The target is copper resistance protein NlpE from Shewanella, possibly a single domain of it.

Target sequence: MKNLWIMIALIIVGCGQQDISTIDTTSSSKTTLQWQGVYHGVFPCPSCDGMDTTLELTQPNQYTIHTIRLGTDPNPYRGSGTFKWDQSGNIIILDRGHIYQVYSDHLYLLDVKFRRIKGPDADRYRVDKIEGLGQQISPPNAE

Starting nanobody, numbered sequentially rather than by an antibody scheme: EVQLVESGGGVVQPGGSLRLSCVASRITFRYRSVAWYRQTPGNQRDWLATIYVRNITSYADSVKGRFTVSRDNAKNTVYLQMNSLRPEDTALYYCRDLFDDYWGQGTLVTVSS

Predicted structure:
Amino acid sequence: MKNLWIMIALIIVGCGQQDISTIDTTSSSKTTLQWQGVYHGVFPCPSCDGMDTTLELTQPNQYTIHTIRLGTDPNPYRGSGTFKWDQSGNIIILDRGHIYQVYSDHLYLLDVKFRRIKGPDADRYRVDKIEGLGQQISPPNAE
Amino acid sequence: EVQLVESGGGVVQPGGSLRLSCVASRITFRYRSVAWYRQTPGNQRDWLATIYVRNITSYADSVKGRFTVSRDNAKNTVYLQMNSLRPEDTALYYCRDLFDDYWGQGTLVTVSS
């Protein structure tokens, strides 16, 4: 058999059972990872030394984000909203349009075509999960 | 409610020094970035310095080398050490919590002979 695709297209079985297992949705970030938590990083900033970014993800599909500009008037921002998982279950799309690929202990910011941002600063387009939810940026039960 | 309270302002001669304090209640500065601003009448608040969560600091060019921001987590306090003061440093000085965007009431610094 040269292509499993051809055999699957010609053999209709009652549940589509084996084809579902080749699309490994059970191994997705959504289903296998503890993606909930607080993530922190410093994104490149054309007009400042960096955009200090904190993103908290909570169930079922909510986030809060906090940013400050480094090395200048910090212009703090704090917002919240909802996100959706893409079909792979590996990528989240915030309702403000930001797109992140989800790994066990970090997120990568993606471009609008769902690709890793490339170039000499590519490794800066990530946020890392930090210990203790909200302890650094949004202390749990601060009040 | 959260309160930030600045203190340490006063009258000082040119070339003198002052240390301002910003004490927080109901929040902990340990996990927050805090900035200092100053304001003269009729003008917008000017950013002076920030101390970030990991105690990295940044300064506006106008105060770099003269002002130092620091933190004492045991006292829940952020400081602004101001040296080589000039008449143009006369202003109302504010601290600002950058996480929830709280401001203090300000402390007045007057630099005059």

All structures and binding effects described here are computed, and none is measured.

## Variant 1: Y52M

Binder Y52, in CDR2, packs against target I68 and L70 and hydrogen-bonds to the backbone of G71. With methionine there, the variant scores level with the starting design, which remains the running best. M52 keeps the I68 and L70 packing and reaches target D52, while binder S58 takes over the G71 bond. The aromatic ring appears dispensable.

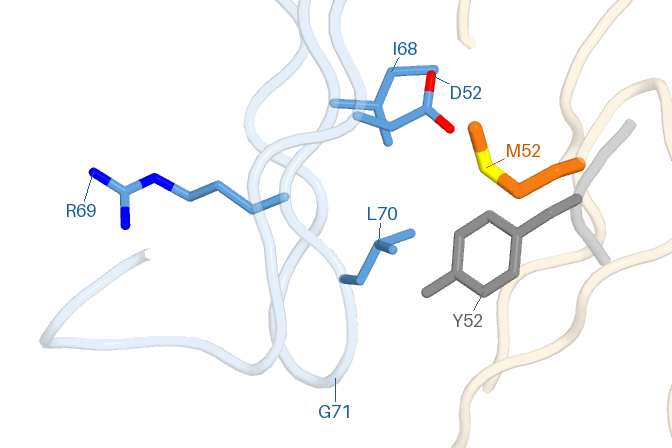
Y52M near target D52, I68, L70 and G71, with the old side chain gray, the new one orange and the target blue. The close-ups each come from a single predicted structure, whose polar contacts are dashed; some don't hold up in repeat predictions, and the text doesn't count them.

## Variant 2: Y52N

The same tyrosine, lying on target I68 and L70, becomes asparagine. This is predicted to improve binding, and the variant becomes the running best. The pose shifts: N52 hydrogen-bonds to target D52, and binder V53 and R54 reach target H40. A short amide suits a carboxylate partner and probably lets CDR2 settle against the target's strands.

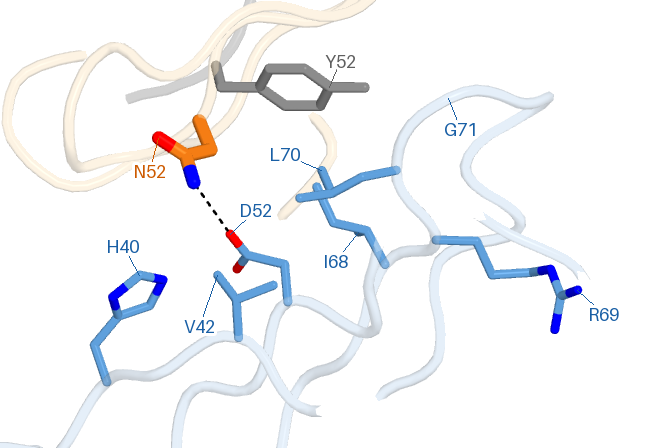
Y52N with target H40, D52, I68 and L70.

## Variant 3: V53Y + L98M + F99E + D100E

Binder V53 rests on target H40. In CDR3, L98 packs against target I68, P74 and P76, F99 lies on H66 and R78, and D100 forms a salt bridge with R78. The variant is far less likely to bind, by the model, and has no reliable pose. Much of CDR3's contact surface changes at once, so no single mutation can be blamed.

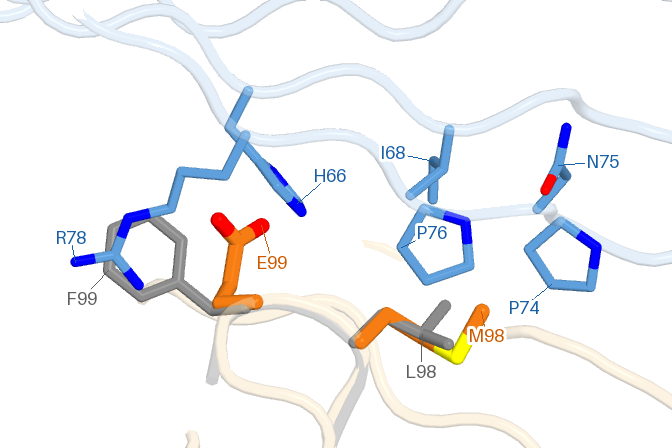
L98M and F99E, overlaid on the earlier pose, near target H66, I68, P76 and R78.

## Variant 4: N52S + F99N + D100G

Binder N52 bonds to target D52, while F99 and D100 both engage target R78. The combination is predicted to be tolerated, but brings no gain and is not kept. S52 preserves the hydrogen bond, N99 packs only on target H66, and G100 makes no lasting contact. The R78 interactions thus seem expendable here, although new packing of binder S58 on target L70 may compensate.

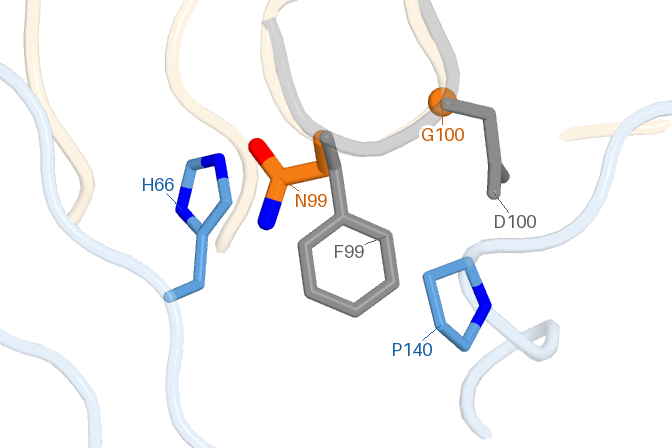
F99N and D100G near target H66 and P140, with the old binder overlaid on the new pose.

## Variant 5: S33L + R54L + L98F

Binder S33, in CDR1, grazes target D52 and I68. R54 hydrogen-bonds to target H40, and L98 sits against target I68, P74 and P76. The variant scores far below the running best, with no dependable placement. Extra bulk at 33 and 98 may crowd the surface around I68, and leucine cannot replace the arginine's hydrogen bond.

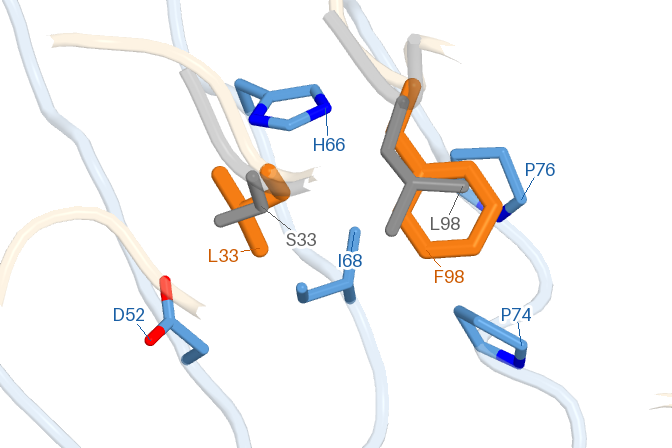
L98F and S33L, overlaid on the earlier pose, near target D52, I68, P74 and P76.

## Variant 6: A35G + N52W + S58E + F99T

Binder A35 brushes target P74, N52 and S58 hydrogen-bond to target D52 and G71 respectively, and F99 covers target H66 and R78. These mutations are predicted to impair binding severely, and no convincing complex emerges. Tryptophan may be too large for the shifted CDR2, and glutamate adds negative charge facing an acidic region, but neither is tested alone.

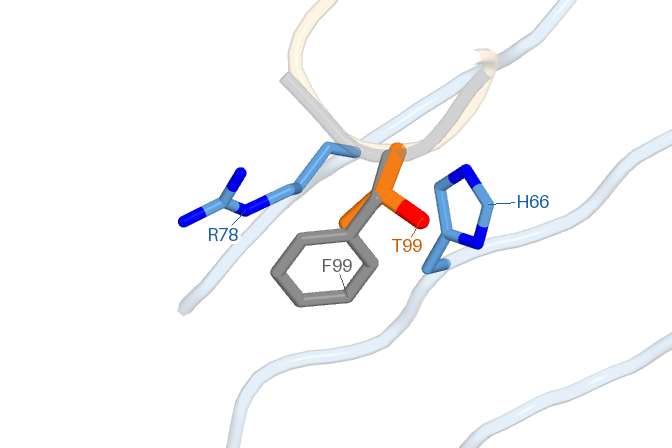
F99T, overlaid on the earlier pose, beside target H66 and R78.

## Variant 7: Y31K + R54Y + R96I + L98K

Binder Y31 lightly contacts target I130 and E131, R54 bonds to target H40, and R96 and L98 share target P76. The set is predicted to be highly damaging, leaving the pose uncertain. One plausible cause among several is that K98 puts a charge on the nonpolar patch of target I68, P74 and P76.

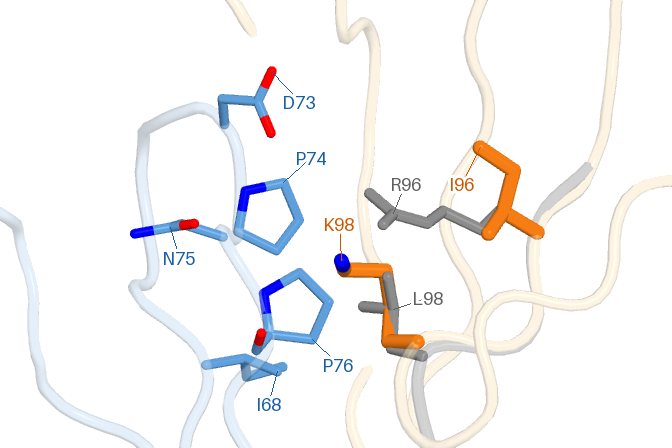
L98K and R96I, overlaid on the earlier pose, near target I68, D73, P74 and P76.

## Variant 8: L98F

Binder L98 packs on target I68, P74 and P76, and its backbone hydrogen-bonds to H66. Phenylalanine alone scores far below the running best. The ring keeps all three packing partners, but the H66 bond passes to binder F99. In the framework, Y37 loses target D73 and W47 loses target G71. The larger side chain probably pries the framework off this loop, so hydrophobicity alone is not enough.

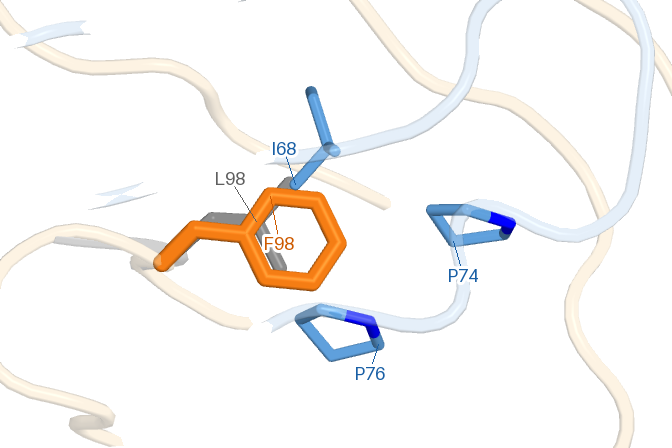
L98F against target I68, P74 and P76, with the old binder overlaid on the new pose.

## Variant 9: Y31W + V53I + I56R

Binder Y31 only skims target I130 and E131, V53 packs on target H40, and I56 has no stable partner. By the model, this variant is more likely to bind, and all three mutations enter the running best. W31 packs on target I130 and I137, and I53 stays on H40. R56 lies along target L70 and hydrogen-bonds to the backbone of D49. The gain may come from extending both edges of the interface, though the contributions cannot be separated.

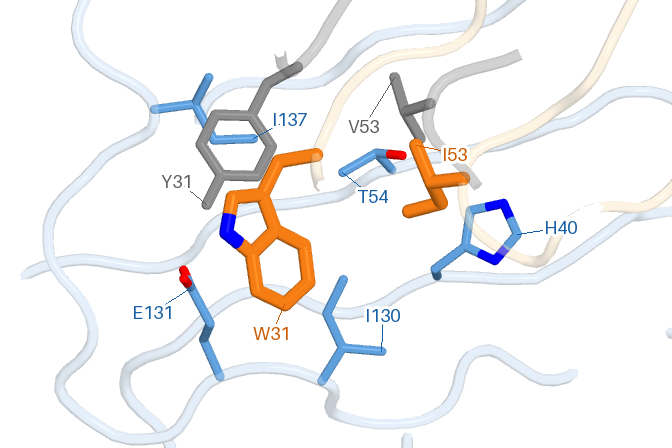
Y31W and V53I with target H40, I130, E131 and I137.

## Variant 10: S58I + R96I + L98I

Binder S58 hydrogen-bonds to the backbone of target G71, R96 packs on target P76, and L98 on target I68 and P74. Placing isoleucine at all three is predicted to impair binding greatly, and the pose is unreliable. The hydroxyl at 58 is gone, and branching close to the backbone may fit poorly at 96 and 98.

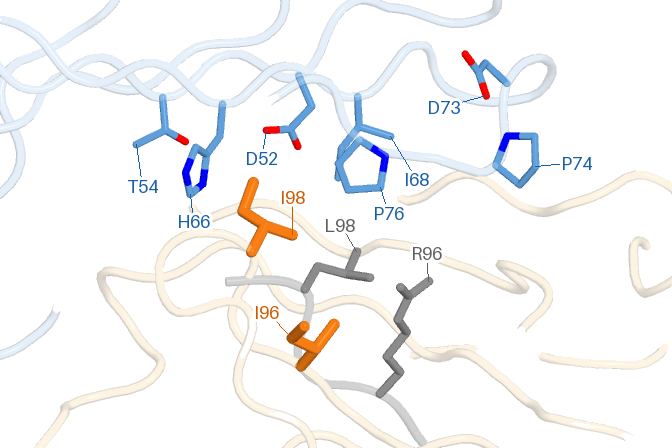
L98I and R96I near target H66, I68, P74 and P76.

## Variant 11: F99Y

Binder F99 packs against target H66, R78 and I137. Tyrosine is predicted to be neutral, so the running best keeps phenylalanine. Y99 touches the same residues, suggesting that there is room for the hydroxyl but that it adds little by itself.

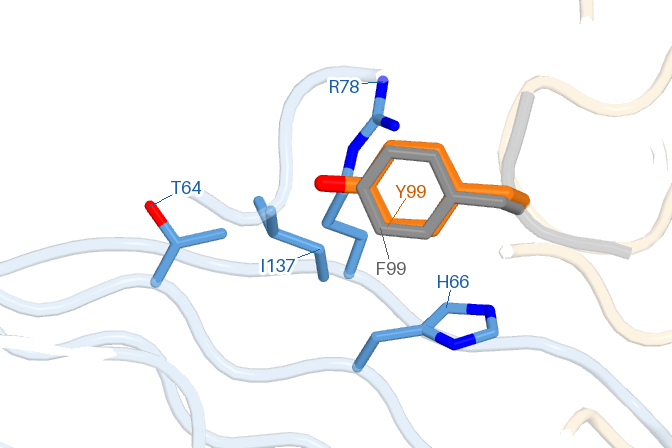
F99Y among target T64, H66, R78 and I137.

## Variant 12: S33V

Binder S33 sits just within reach of target D52 and I68. Valine makes the design less likely to bind, by the model. V33 does pack on I68, and binder F99 gains contacts, but binder Y37 loses target D73 and L98 loses its bond to target H66. As with L98F, added bulk near I68 seems to cost the framework its hold on D73.

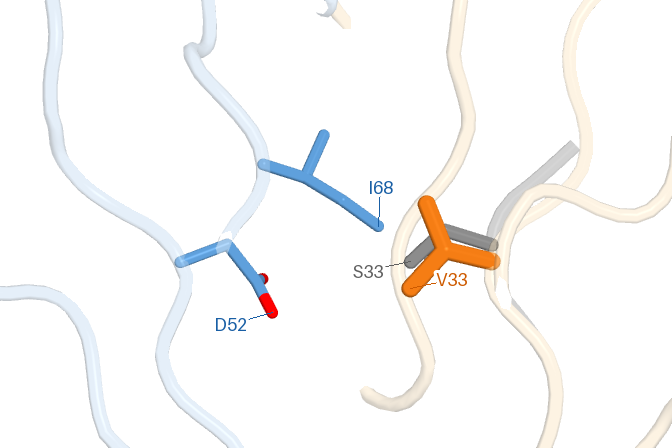
S33V beside target D52 and I68.

## Variant 13: R32L + R56D + D100E

Binder R32 grazes target I137 and P140, R56 engages target D49 and L70, and D100 pairs with target R78. The variant scores below the running best. E100 keeps the salt bridge, but L32 and D56 hold no steady contacts. The pose shifts, pairing binder R30 with target E56. Reversing the charge at 56, near target D49 and D52, is a plausible cause.

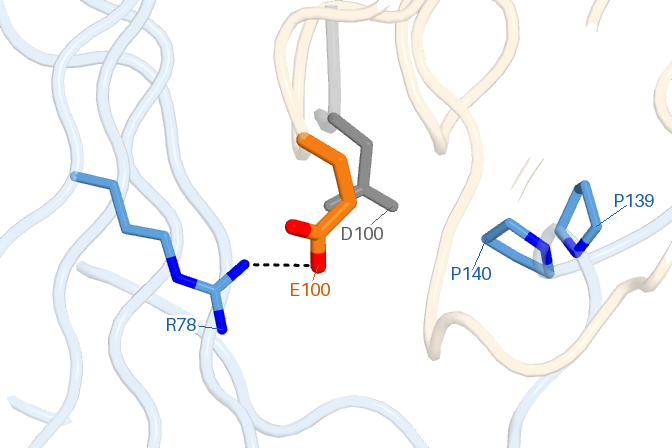
D100E with target R78, P139 and P140.

## Variant 14: R96V

Binder R96 packs on target P76, its only steady partner. Valine here is predicted to be very damaging, and the binder finds no well-defined pose. That one contact does not explain so large an effect. The arginine may support the shape of CDR3 or complement the charge of nearby target D73, and its loss may also have hurt both variants carrying R96I.

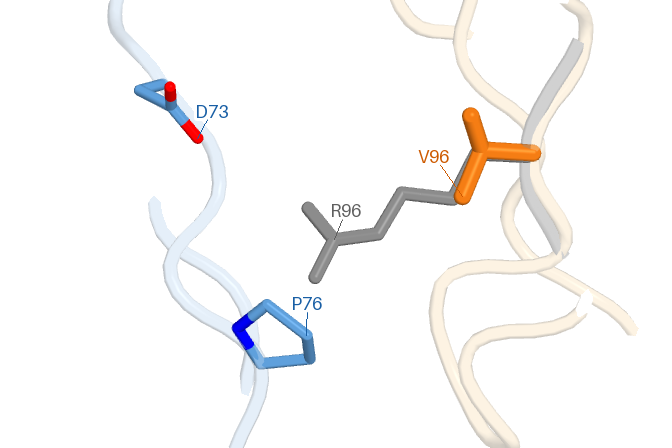
R96V, overlaid on the earlier pose, near target D73 and P76.

## Variant 15: N52D + S58D + L98P + D100N

Binder N52 bonds to target D52, S58 to target G71 and the L98 backbone to target H66, while D100 pairs with target R78. The model finds this variant much less likely to bind and cannot place it reliably. Aspartate at 52 would face another carboxylate, and proline lacks a backbone NH and restricts the loop. Either could contribute.

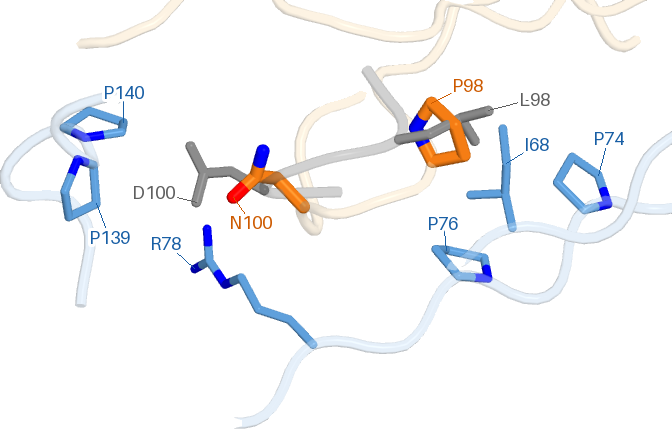
L98P and D100N, overlaid on the earlier pose, near target I68, P74, P76 and R78.

## Variant 16: W31F + S33A + I53A + R56I

Binder W31 packs on target I130 and I137, and S33 brushes target D52 and I68. I53 rests on target H40, and R56 reaches target D49 and L70. The result scores far below the running best. F31 moves to target P140, A53 loses H40, and A33 and I56 make only glancing contacts. Smaller side chains probably loosen both edges of the interface together.

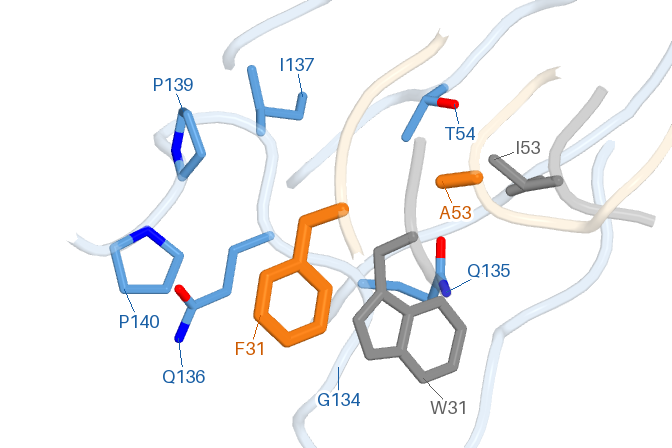
W31F and I53A with target T54, Q136, I137 and P140.

## Variant 17: R32A + R54K + L98Y

Binder R32 lightly touches target I137 and P140, R54 bonds to target H40, and L98 packs on target I68 and P74. The mutations are predicted to impair binding heavily, with no trustworthy pose. Given L98F, another ring at 98 is the leading suspect, though the lost arginines may also matter.

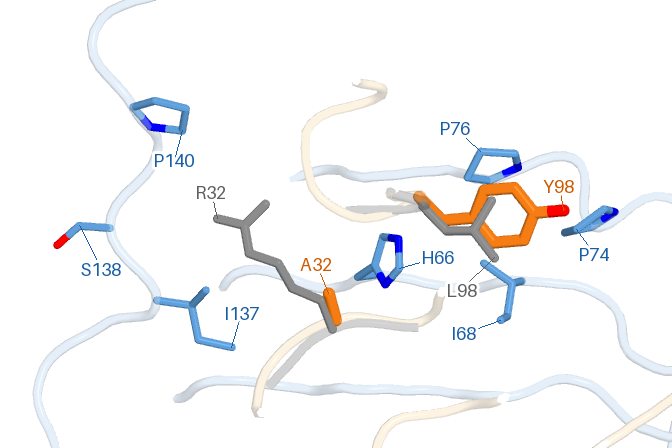
L98Y and R32A, overlaid on the earlier pose, near target I68, P74, P76 and I137.

## Variant 18: W31L + S58T + F99Y + Y102K

Binder W31 lies on target I130 and I137, S58 bonds to target G71, F99 packs on target H66, R78 and I137, and Y102 has no regular partner. The combination is predicted to be advantageous and becomes the running best.

L31 packs on target E131 and I137, while binder T28 gains I137 and R30 forms a salt bridge with E131. T58 keeps the G71 bond and adds packing on target L70 and G71, as suits a hydroxyl with an extra methyl group. Y99 adds a backbone bond to R78, and K102 stays clear of the target. Since F99Y alone was neutral, a better fit at 31 or 58 is a plausible but unproven explanation.

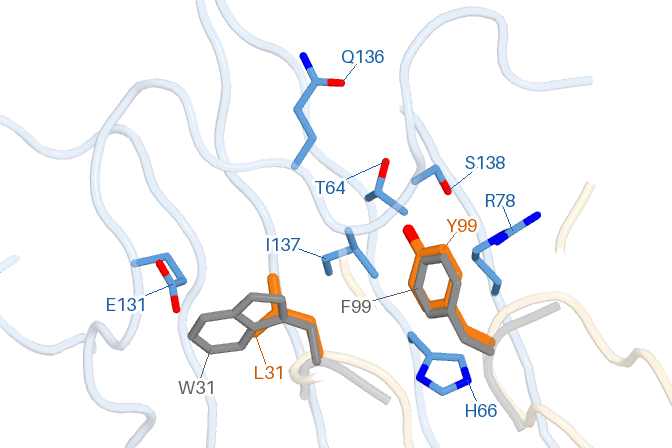
F99Y and W31L with target H66, R78, E131 and I137.

## What this target wants from a binder

The best design carries Y31L + Y52N + V53I + I56R + S58T + F99Y + Y102K. It scores far above the start and has a confidently predicted interface.

Final sequence: EVQLVESGGGVVQPGGSLRLSCVASRITFRLRSVAWYRQTPGNQRDWLATINIRNRTTYADSVKGRFTVSRDNAKNTVYLQMNSLRPEDTALYYCRDLYDDKWGQGTLVTVSS

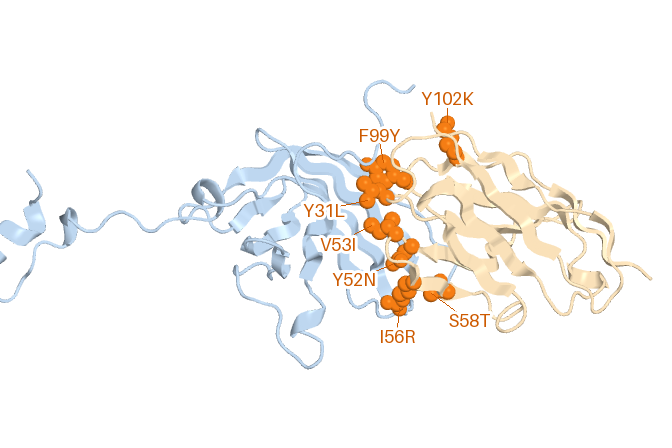
The whole final complex, with the target pale blue, the binder pale orange and side chains that differ from the start as orange spheres.

At the center, the predictions favor leucine at binder 98, on target I68, P74 and P76, with arginine at 96 and a small residue at 33. Framework Y37 and W47, never mutated, hold the target loop from G71 to P74.

In CDR2 they favor a short, uncharged hydrogen-bonding side chain at 52 for target D52, and isoleucine and arginine at 53 and 54 against target H40. Arginine at 56 reaches target D49 and L70, and threonine at 58 bonds to target G71. In CDR1, leucine at 31 and its neighbors engage target E131 and I137. Support for 31, 53, 54, 56 and 58 comes only from combined mutations. Binder 99 and 100, facing target H66 and R78, appear more forgiving.

The predictions argue against added bulk at binder 33 or 98, even when it packs, and against replacing R96. More tentatively, they disfavor acidic residues at binder 52, 56 and 58.